A tyrosine on one of its helices is the landmark of this site on an M15 family metallopeptidase from Nocardioidaceae. The binder, a 71-residue minibinder, meets the site mainly with its second and third helices. All structures and binding outcomes here come from a prediction model, and none is measured.

Target sequence: MIVNKTHPLTPVDFRPELRIVRGYQVATKAAGPLRSLLRAGERAGHQLKIASAFRSYDYQQGIHAQLVAEQGQRAADKVSARPGHSEHQTGLAIDLQTWDDPECAISSCFGKTPAGVWLSNHAWEYGFIVRYAEANQDITGYSPEPWHFRYVGRPLSWELHRAGAGSLEEFFGVGGGDYPEQ

Starting binder: MTEPEKLVAEANRLIKQRASLTYAMRPKAILLEIIFLWKGGDISEEEFIKLMRDFITIARAPVKRDRELHQ

Each round alters the binder and is compared with the best design so far, which carries forward unless beaten.

## Round 1: Phe36 and Asp54

With leucine in place of Phe36 and proline in place of Asp54, predicted affinity is far lower. Phe36 lies against the target's Tyr59, Gly62 and Ile63, while Asp54 forms a salt bridge with its Lys49. The variant cannot be placed reliably. Losing the ring, losing the charge or putting proline within a helix could each be responsible.

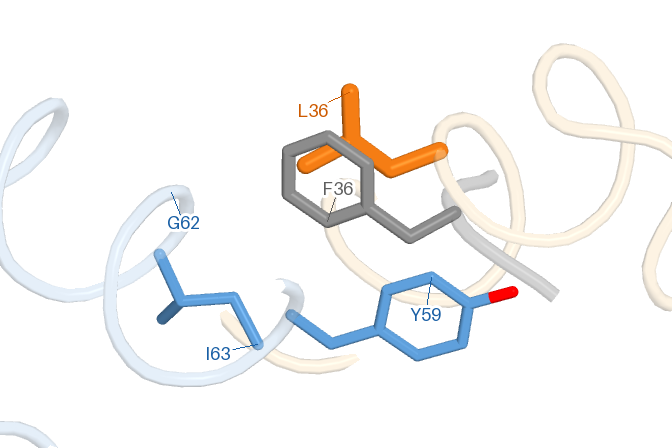
Leucine in place of Phe36 by target Tyr59, Gly62 and Ile63, overlaid on the earlier pose (old side chain gray, new orange, target blue). Here and below, any dashes link polar atoms that lie close in one sampled model; the text counts only contacts that most of the models share.

## Round 2: Ile34 and Asp42

Tryptophan in place of Ile34 and serine in place of Asp42 have a strongly negative predicted effect. Ile34 only grazes the target's Tyr24, but Asp42, in a loop, hydrogen-bonds to its Tyr59. No dependable pose remains, perhaps because serine is too short or tryptophan too bulky.

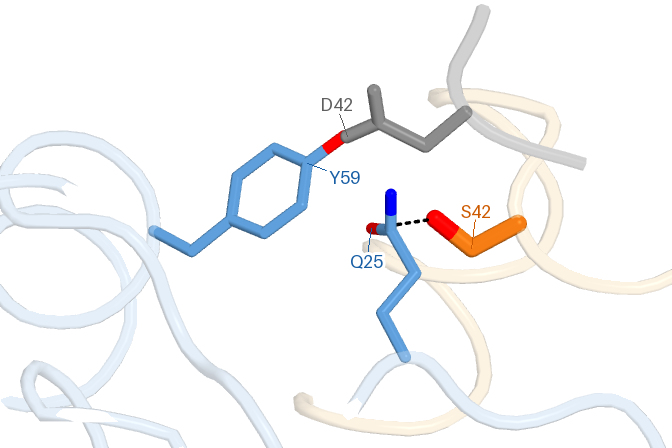
Serine in place of Asp42, with target Gln25 and Tyr59.

## Round 3: Asp66 and His70

Histidine in place of Asp66 and tryptophan in place of His70 leave predicted affinity about level, and are not kept. Asp66's hydrogen bonds to the target's Ser108 disappear, and position 70 makes no lasting contact either way. Those bonds seem dispensable.

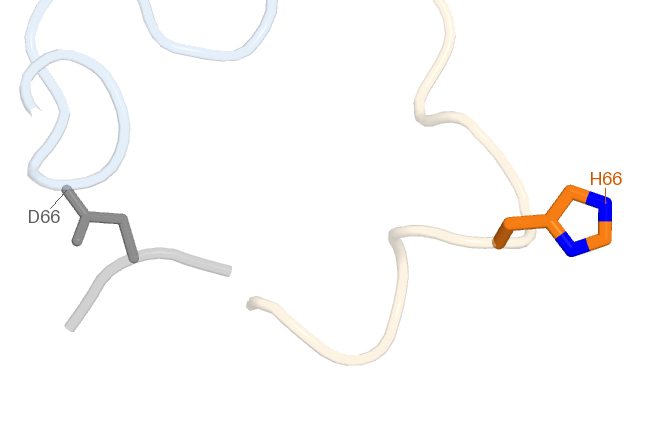
Histidine in place of Asp66, with the old binder overlaid on the new pose and no target residue nearby.

## Round 4: Met25 and Pro62

Given tyrosine in place of both Met25 and Pro62, the binder is much less likely to bind, by the model. Met25 nestles among the target's Leu67, Gln71, Ala75, Ala76 and Val79, whereas Pro62 just brushes its Glu103. The pose becomes uncertain, possibly because a rigid ring cannot follow flexible methionine into that pocket.

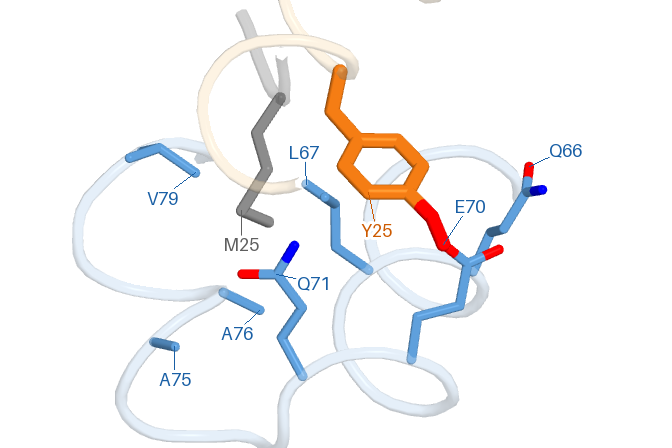
Tyrosine in place of Met25, with target Leu67, Gln71, Ala75, Ala76 and Val79.

## Round 5: Leu21 and Met25

Predicted affinity is far lower with isoleucine in place of Leu21 and phenylalanine in place of Met25. Leu21 rests on the target's Gln71, and the variant finds no convincing pose. A second ring at 25 suggests a shape mismatch, though both came with another substitution.

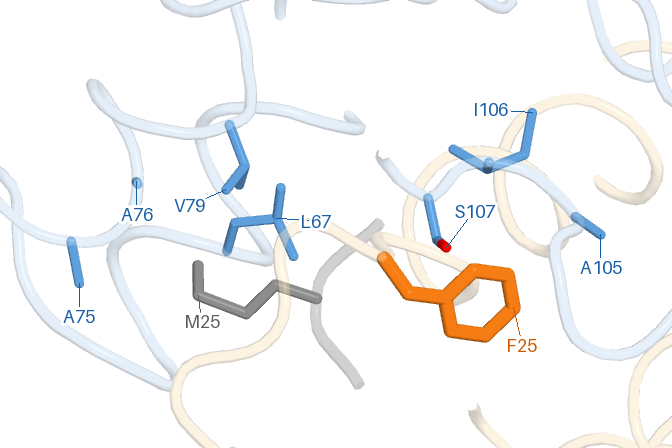
Phenylalanine in place of Met25, overlaid on the earlier pose, near target Leu67, Ala75 and Val79.

## Round 6: Leu51 and Asp66

For isoleucine in place of Leu51 and glycine in place of Asp66, the predicted effect is sharply negative. Position 51 still touches the target's Tyr24, but the bonds to its Ser108 go, as does binder Lys28's salt bridge with target Glu70. Round 3 shed the Ser108 bonds harmlessly, so the cause may be that both new residues favor helices less.

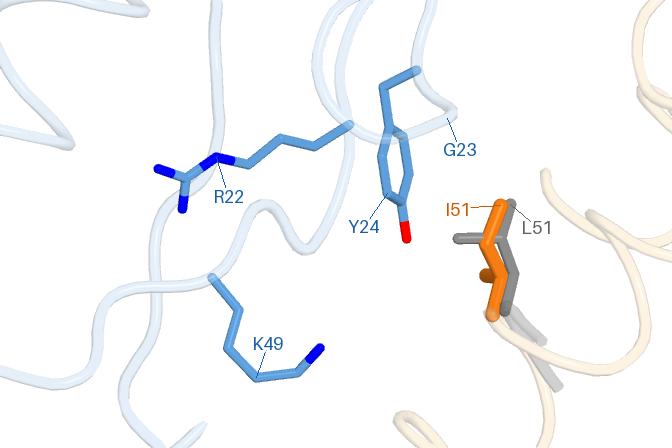
Isoleucine in place of Leu51, with target Gly23, Tyr24 and Lys49.

## Round 7: Lys28 and Leu32

Arginine in place of Lys28 and isoleucine in place of Leu32 make binding much less likely, by the model. Lys28 crosses the target's Leu67 to reach Glu70, and Leu32 sits against its Ile63 and Gln66. Charge and hydrophobicity are conserved, yet no reliable pose survives, hinting that exact shape matters here.

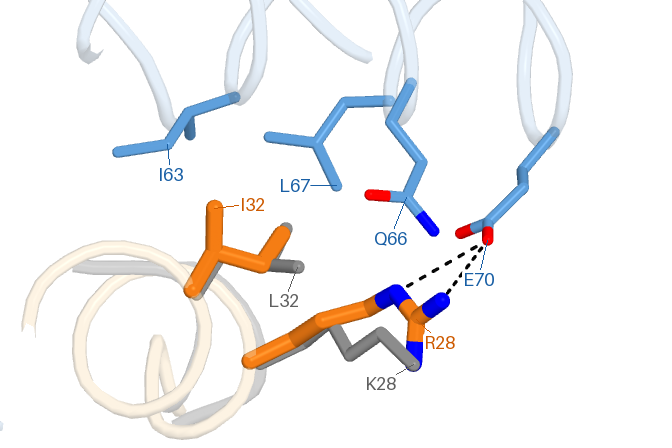
Arginine in place of Lys28 and isoleucine in place of Leu32, with target Ile63, Gln66, Leu67 and Glu70.

## Round 8: Ala61 and Pro62

With proline in place of Ala61 and alanine in place of Pro62, predicted affinity is higher, and both are kept. Position 61 now touches the target's Glu103 as well as Pro102, and Ala62 settles against Glu103. Binder Lys64 leaves Glu103, while Arg65 reaches it and Cys109. Shifting the proline probably reshapes this stretch to follow the target loop.

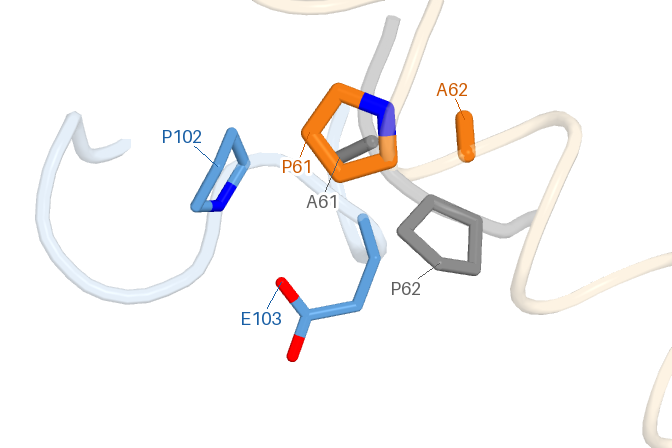
Proline in place of Ala61 and alanine in place of Pro62, with target Pro102 and Glu103.

## Round 9: Asp42 and Pro61

Leucine in place of Asp42 and lysine in place of Pro61 bring much lower predicted affinity. The model cannot settle on a pose. Leucine's side chain cannot hydrogen-bond to the target's Tyr59, and lysine removes the proline fitted against its Pro102, so either could be at fault.

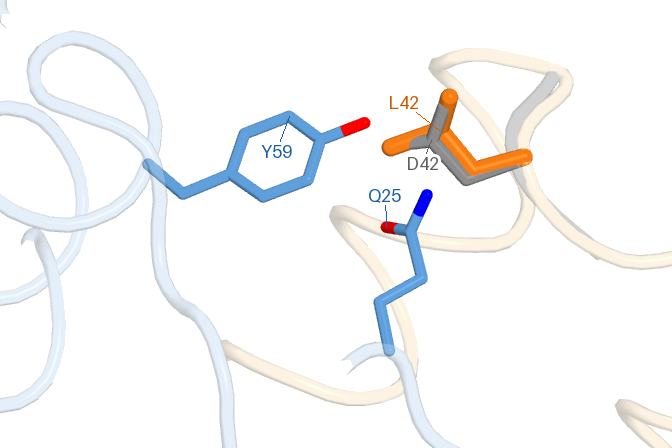
Leucine in place of Asp42, overlaid on the earlier pose, with target Gln25 and Tyr59.

## Round 10: Met25, Leu32 and Ile58

The predicted effect of valine in place of Met25, lysine in place of Leu32 and tyrosine in place of Ile58 is strongly negative. Ile58 contacts the target's Lys49, Gln97, Trp99 and Pro102. With the pose unresolved, blame is unclear, though valine may underfill the methionine pocket and lysine brings charge beside the target's Ile63.

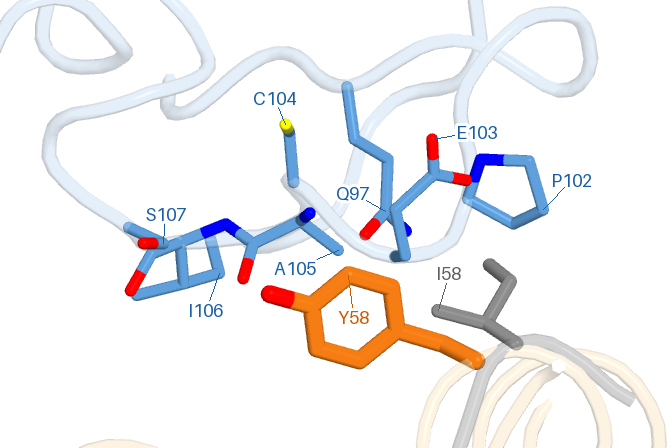
Tyrosine in place of Ile58, overlaid on the earlier pose, near target Gln97, Pro102 and Ala105.

## Round 11: Phe36 and Gly40

With leucine in place of Phe36 and phenylalanine in place of Gly40, the design is far less likely to bind, by the model. Both original residues border the target's Tyr59, Gly40 only lightly, and the variant has no trustworthy pose. Leucine may again cover too little, or the new ring may crowd the tyrosine.

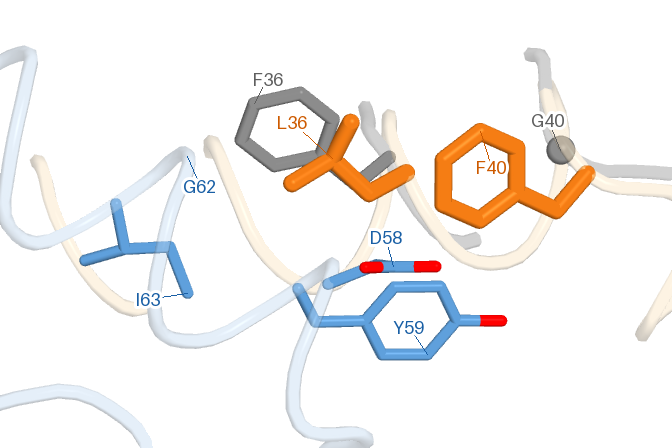
Leucine in place of Phe36 and phenylalanine in place of Gly40, with target Tyr59, Gly62 and Ile63.

## Round 12: Tyr23 and Ile58

Leucine in place of Tyr23 and phenylalanine in place of Ile58 have a positive predicted effect, and both carry forward. Position 23 stays off the interface. Phe58 keeps isoleucine's partners and adds the target's Thr98 and Ala105, so fuller packing is the likely explanation. Round 10's tyrosine may have been let down by its hydroxyl or its companion substitutions.

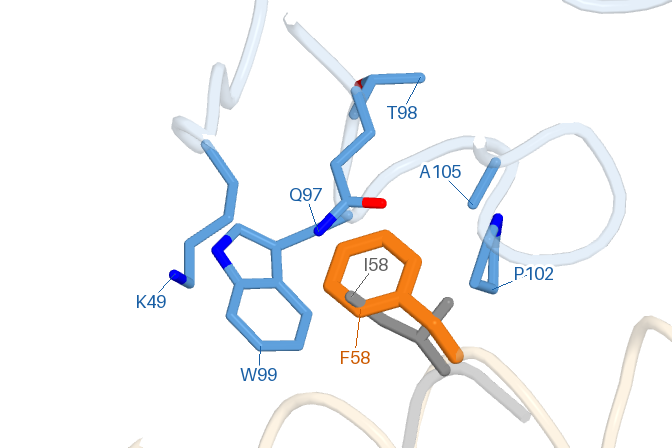
Phenylalanine in place of Ile58, with target Lys49, Gln97, Thr98, Trp99, Pro102 and Ala105.

## Round 13: Ile30, Leu32 and Leu51

Predicted affinity is much lower with leucine in place of Ile30, alanine in place of Leu32 and phenylalanine in place of Leu51. Ile30 skims the target's Ala51, Ser52 and Ile106, and Leu51 meets its Tyr24. The variant's placement is uncertain. Alanine plausibly leaves a gap at the target's Ile63, though its share cannot be separated.

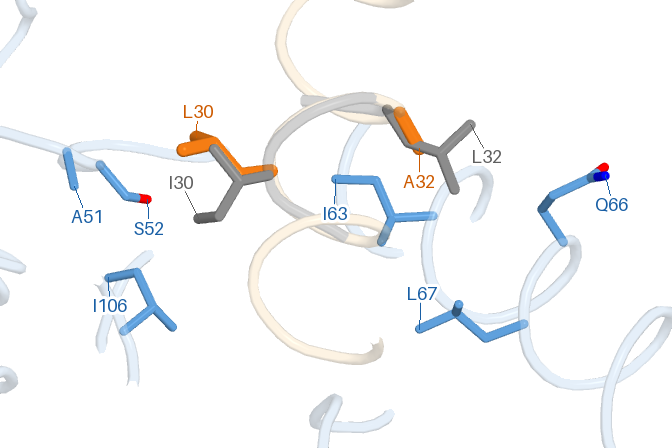
Leucine in place of Ile30 and alanine in place of Leu32, overlaid on the earlier pose, near target Ala51, Ile63 and Ile106.

## Round 14: Leu37 and Arg65

Valine in place of Leu37 and leucine in place of Arg65 give a large negative predicted effect. The shorter valine loses the target's Tyr59, and Leu65 keeps its Glu103 but loses Cys109. The Met25–Ala76 contact, Lys28–Glu70 salt bridge and Phe36 backbone bond to Tyr59 also go, suggesting that the second helix loosens.

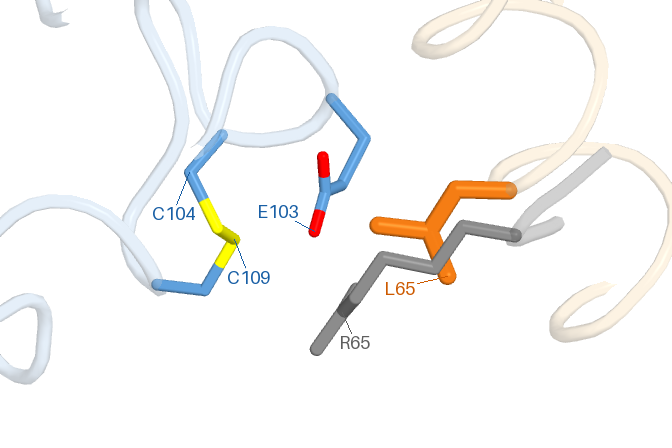
Leucine in place of Arg65, with target Glu103, Cys104 and Cys109.

## Round 15: Arg26, Trp38 and Leu51

Tyrosine in place of both Arg26 and Trp38, with arginine in place of Leu51, makes binding more likely, by the model, and all are kept. Tyr26 gives up a salt bridge with the target's Glu145 but lies against it, Val79, Ile106 and Trp147, a largely hydrophobic patch suited to a ring. Arg51 retains target Tyr24 and adds a hydrogen bond to the Gly23 backbone. Position 38 makes no consistent contact.

Binder Leu32 also gains target Leu67. These changes apparently outweigh losing Phe36's backbone bond and bringing binder Lys50 near the like-charged target Lys49.

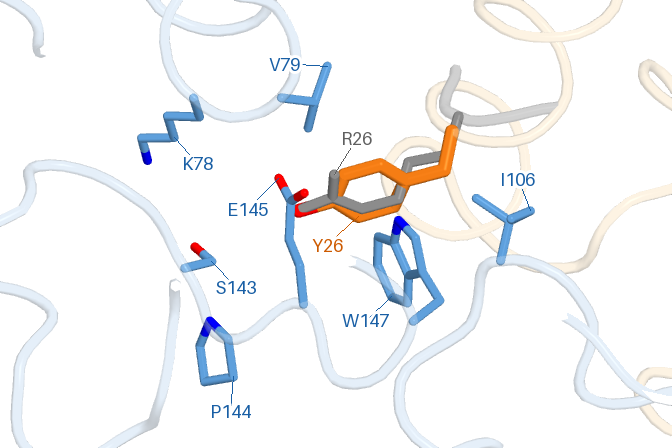
Tyrosine in place of Arg26, with target Val79, Ile106, Glu145 and Trp147.

## Round 16: Lys28 and Ala29

With serine in place of Lys28 and proline in place of Ala29, predicted affinity is far lower. Serine scarcely reaches the target's Leu67 and Glu70, so the salt bridge goes. Pro29 gains closer contact with its Ile63 but may distort the helix, and binder Met25 loses target Ala75.

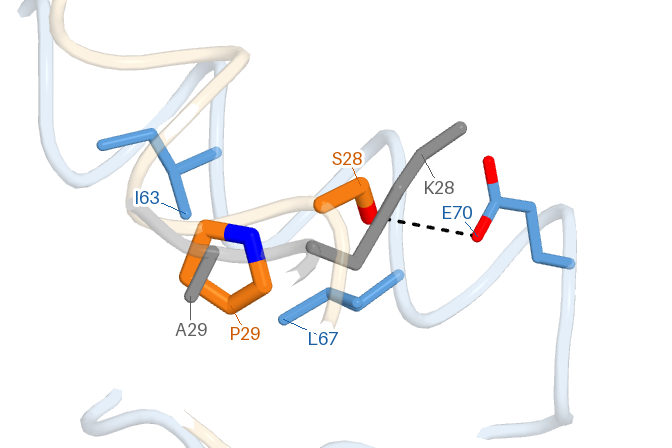
Serine in place of Lys28 and proline in place of Ala29, with target Ile63, Leu67 and Glu70.

## What this target wants

The best design combines rounds 8, 12 and 15. Its predicted affinity is far higher than at the start, and its interface is modelled confidently.

Final binder: MTEPEKLVAEANRLIKQRASLTLAMYPKAILLEIIFLYKGGDISEEEFIKRMRDFITFARPAVKRDRELHQ

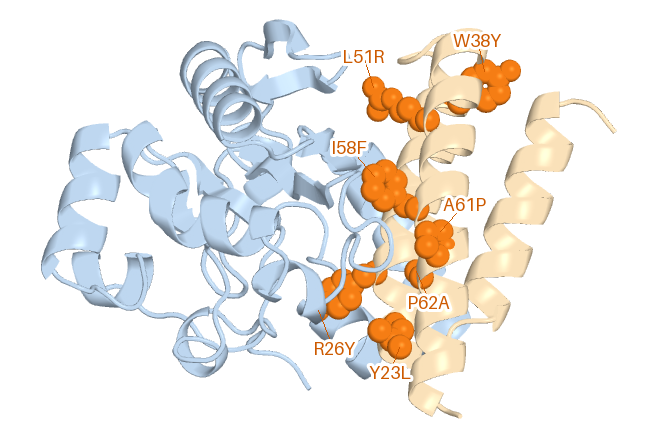
The final complex, with the target pale blue, the binder pale orange and changed side chains as orange spheres.

Substitutions always came in groups, so individual preferences are inferences. On the second helix, the predictions favor flexible Met25 in the pocket by target Leu67 and Val79, a ring at 26 by Trp147, Lys28 reaching Glu70, and Leu32 against Ile63. Binder Glu33, never varied, pairs with target Arg55 and Ser52. Around target Tyr59, they favor aromatic Phe36, full-length Leu37 and hydrogen-bonding Asp42.

On the third helix, they favor Arg51 reaching the target's Gly23 backbone, Asp54 opposite its Lys49, Phe58 beside its Trp99, and Pro61, Ala62 and Arg65 along its Glu103 loop. They argue against rings at 25, shorter side chains at 28, 36 or 37, and proline at 29 or 54. Even conservative swaps on the second helix's binding face deserve caution.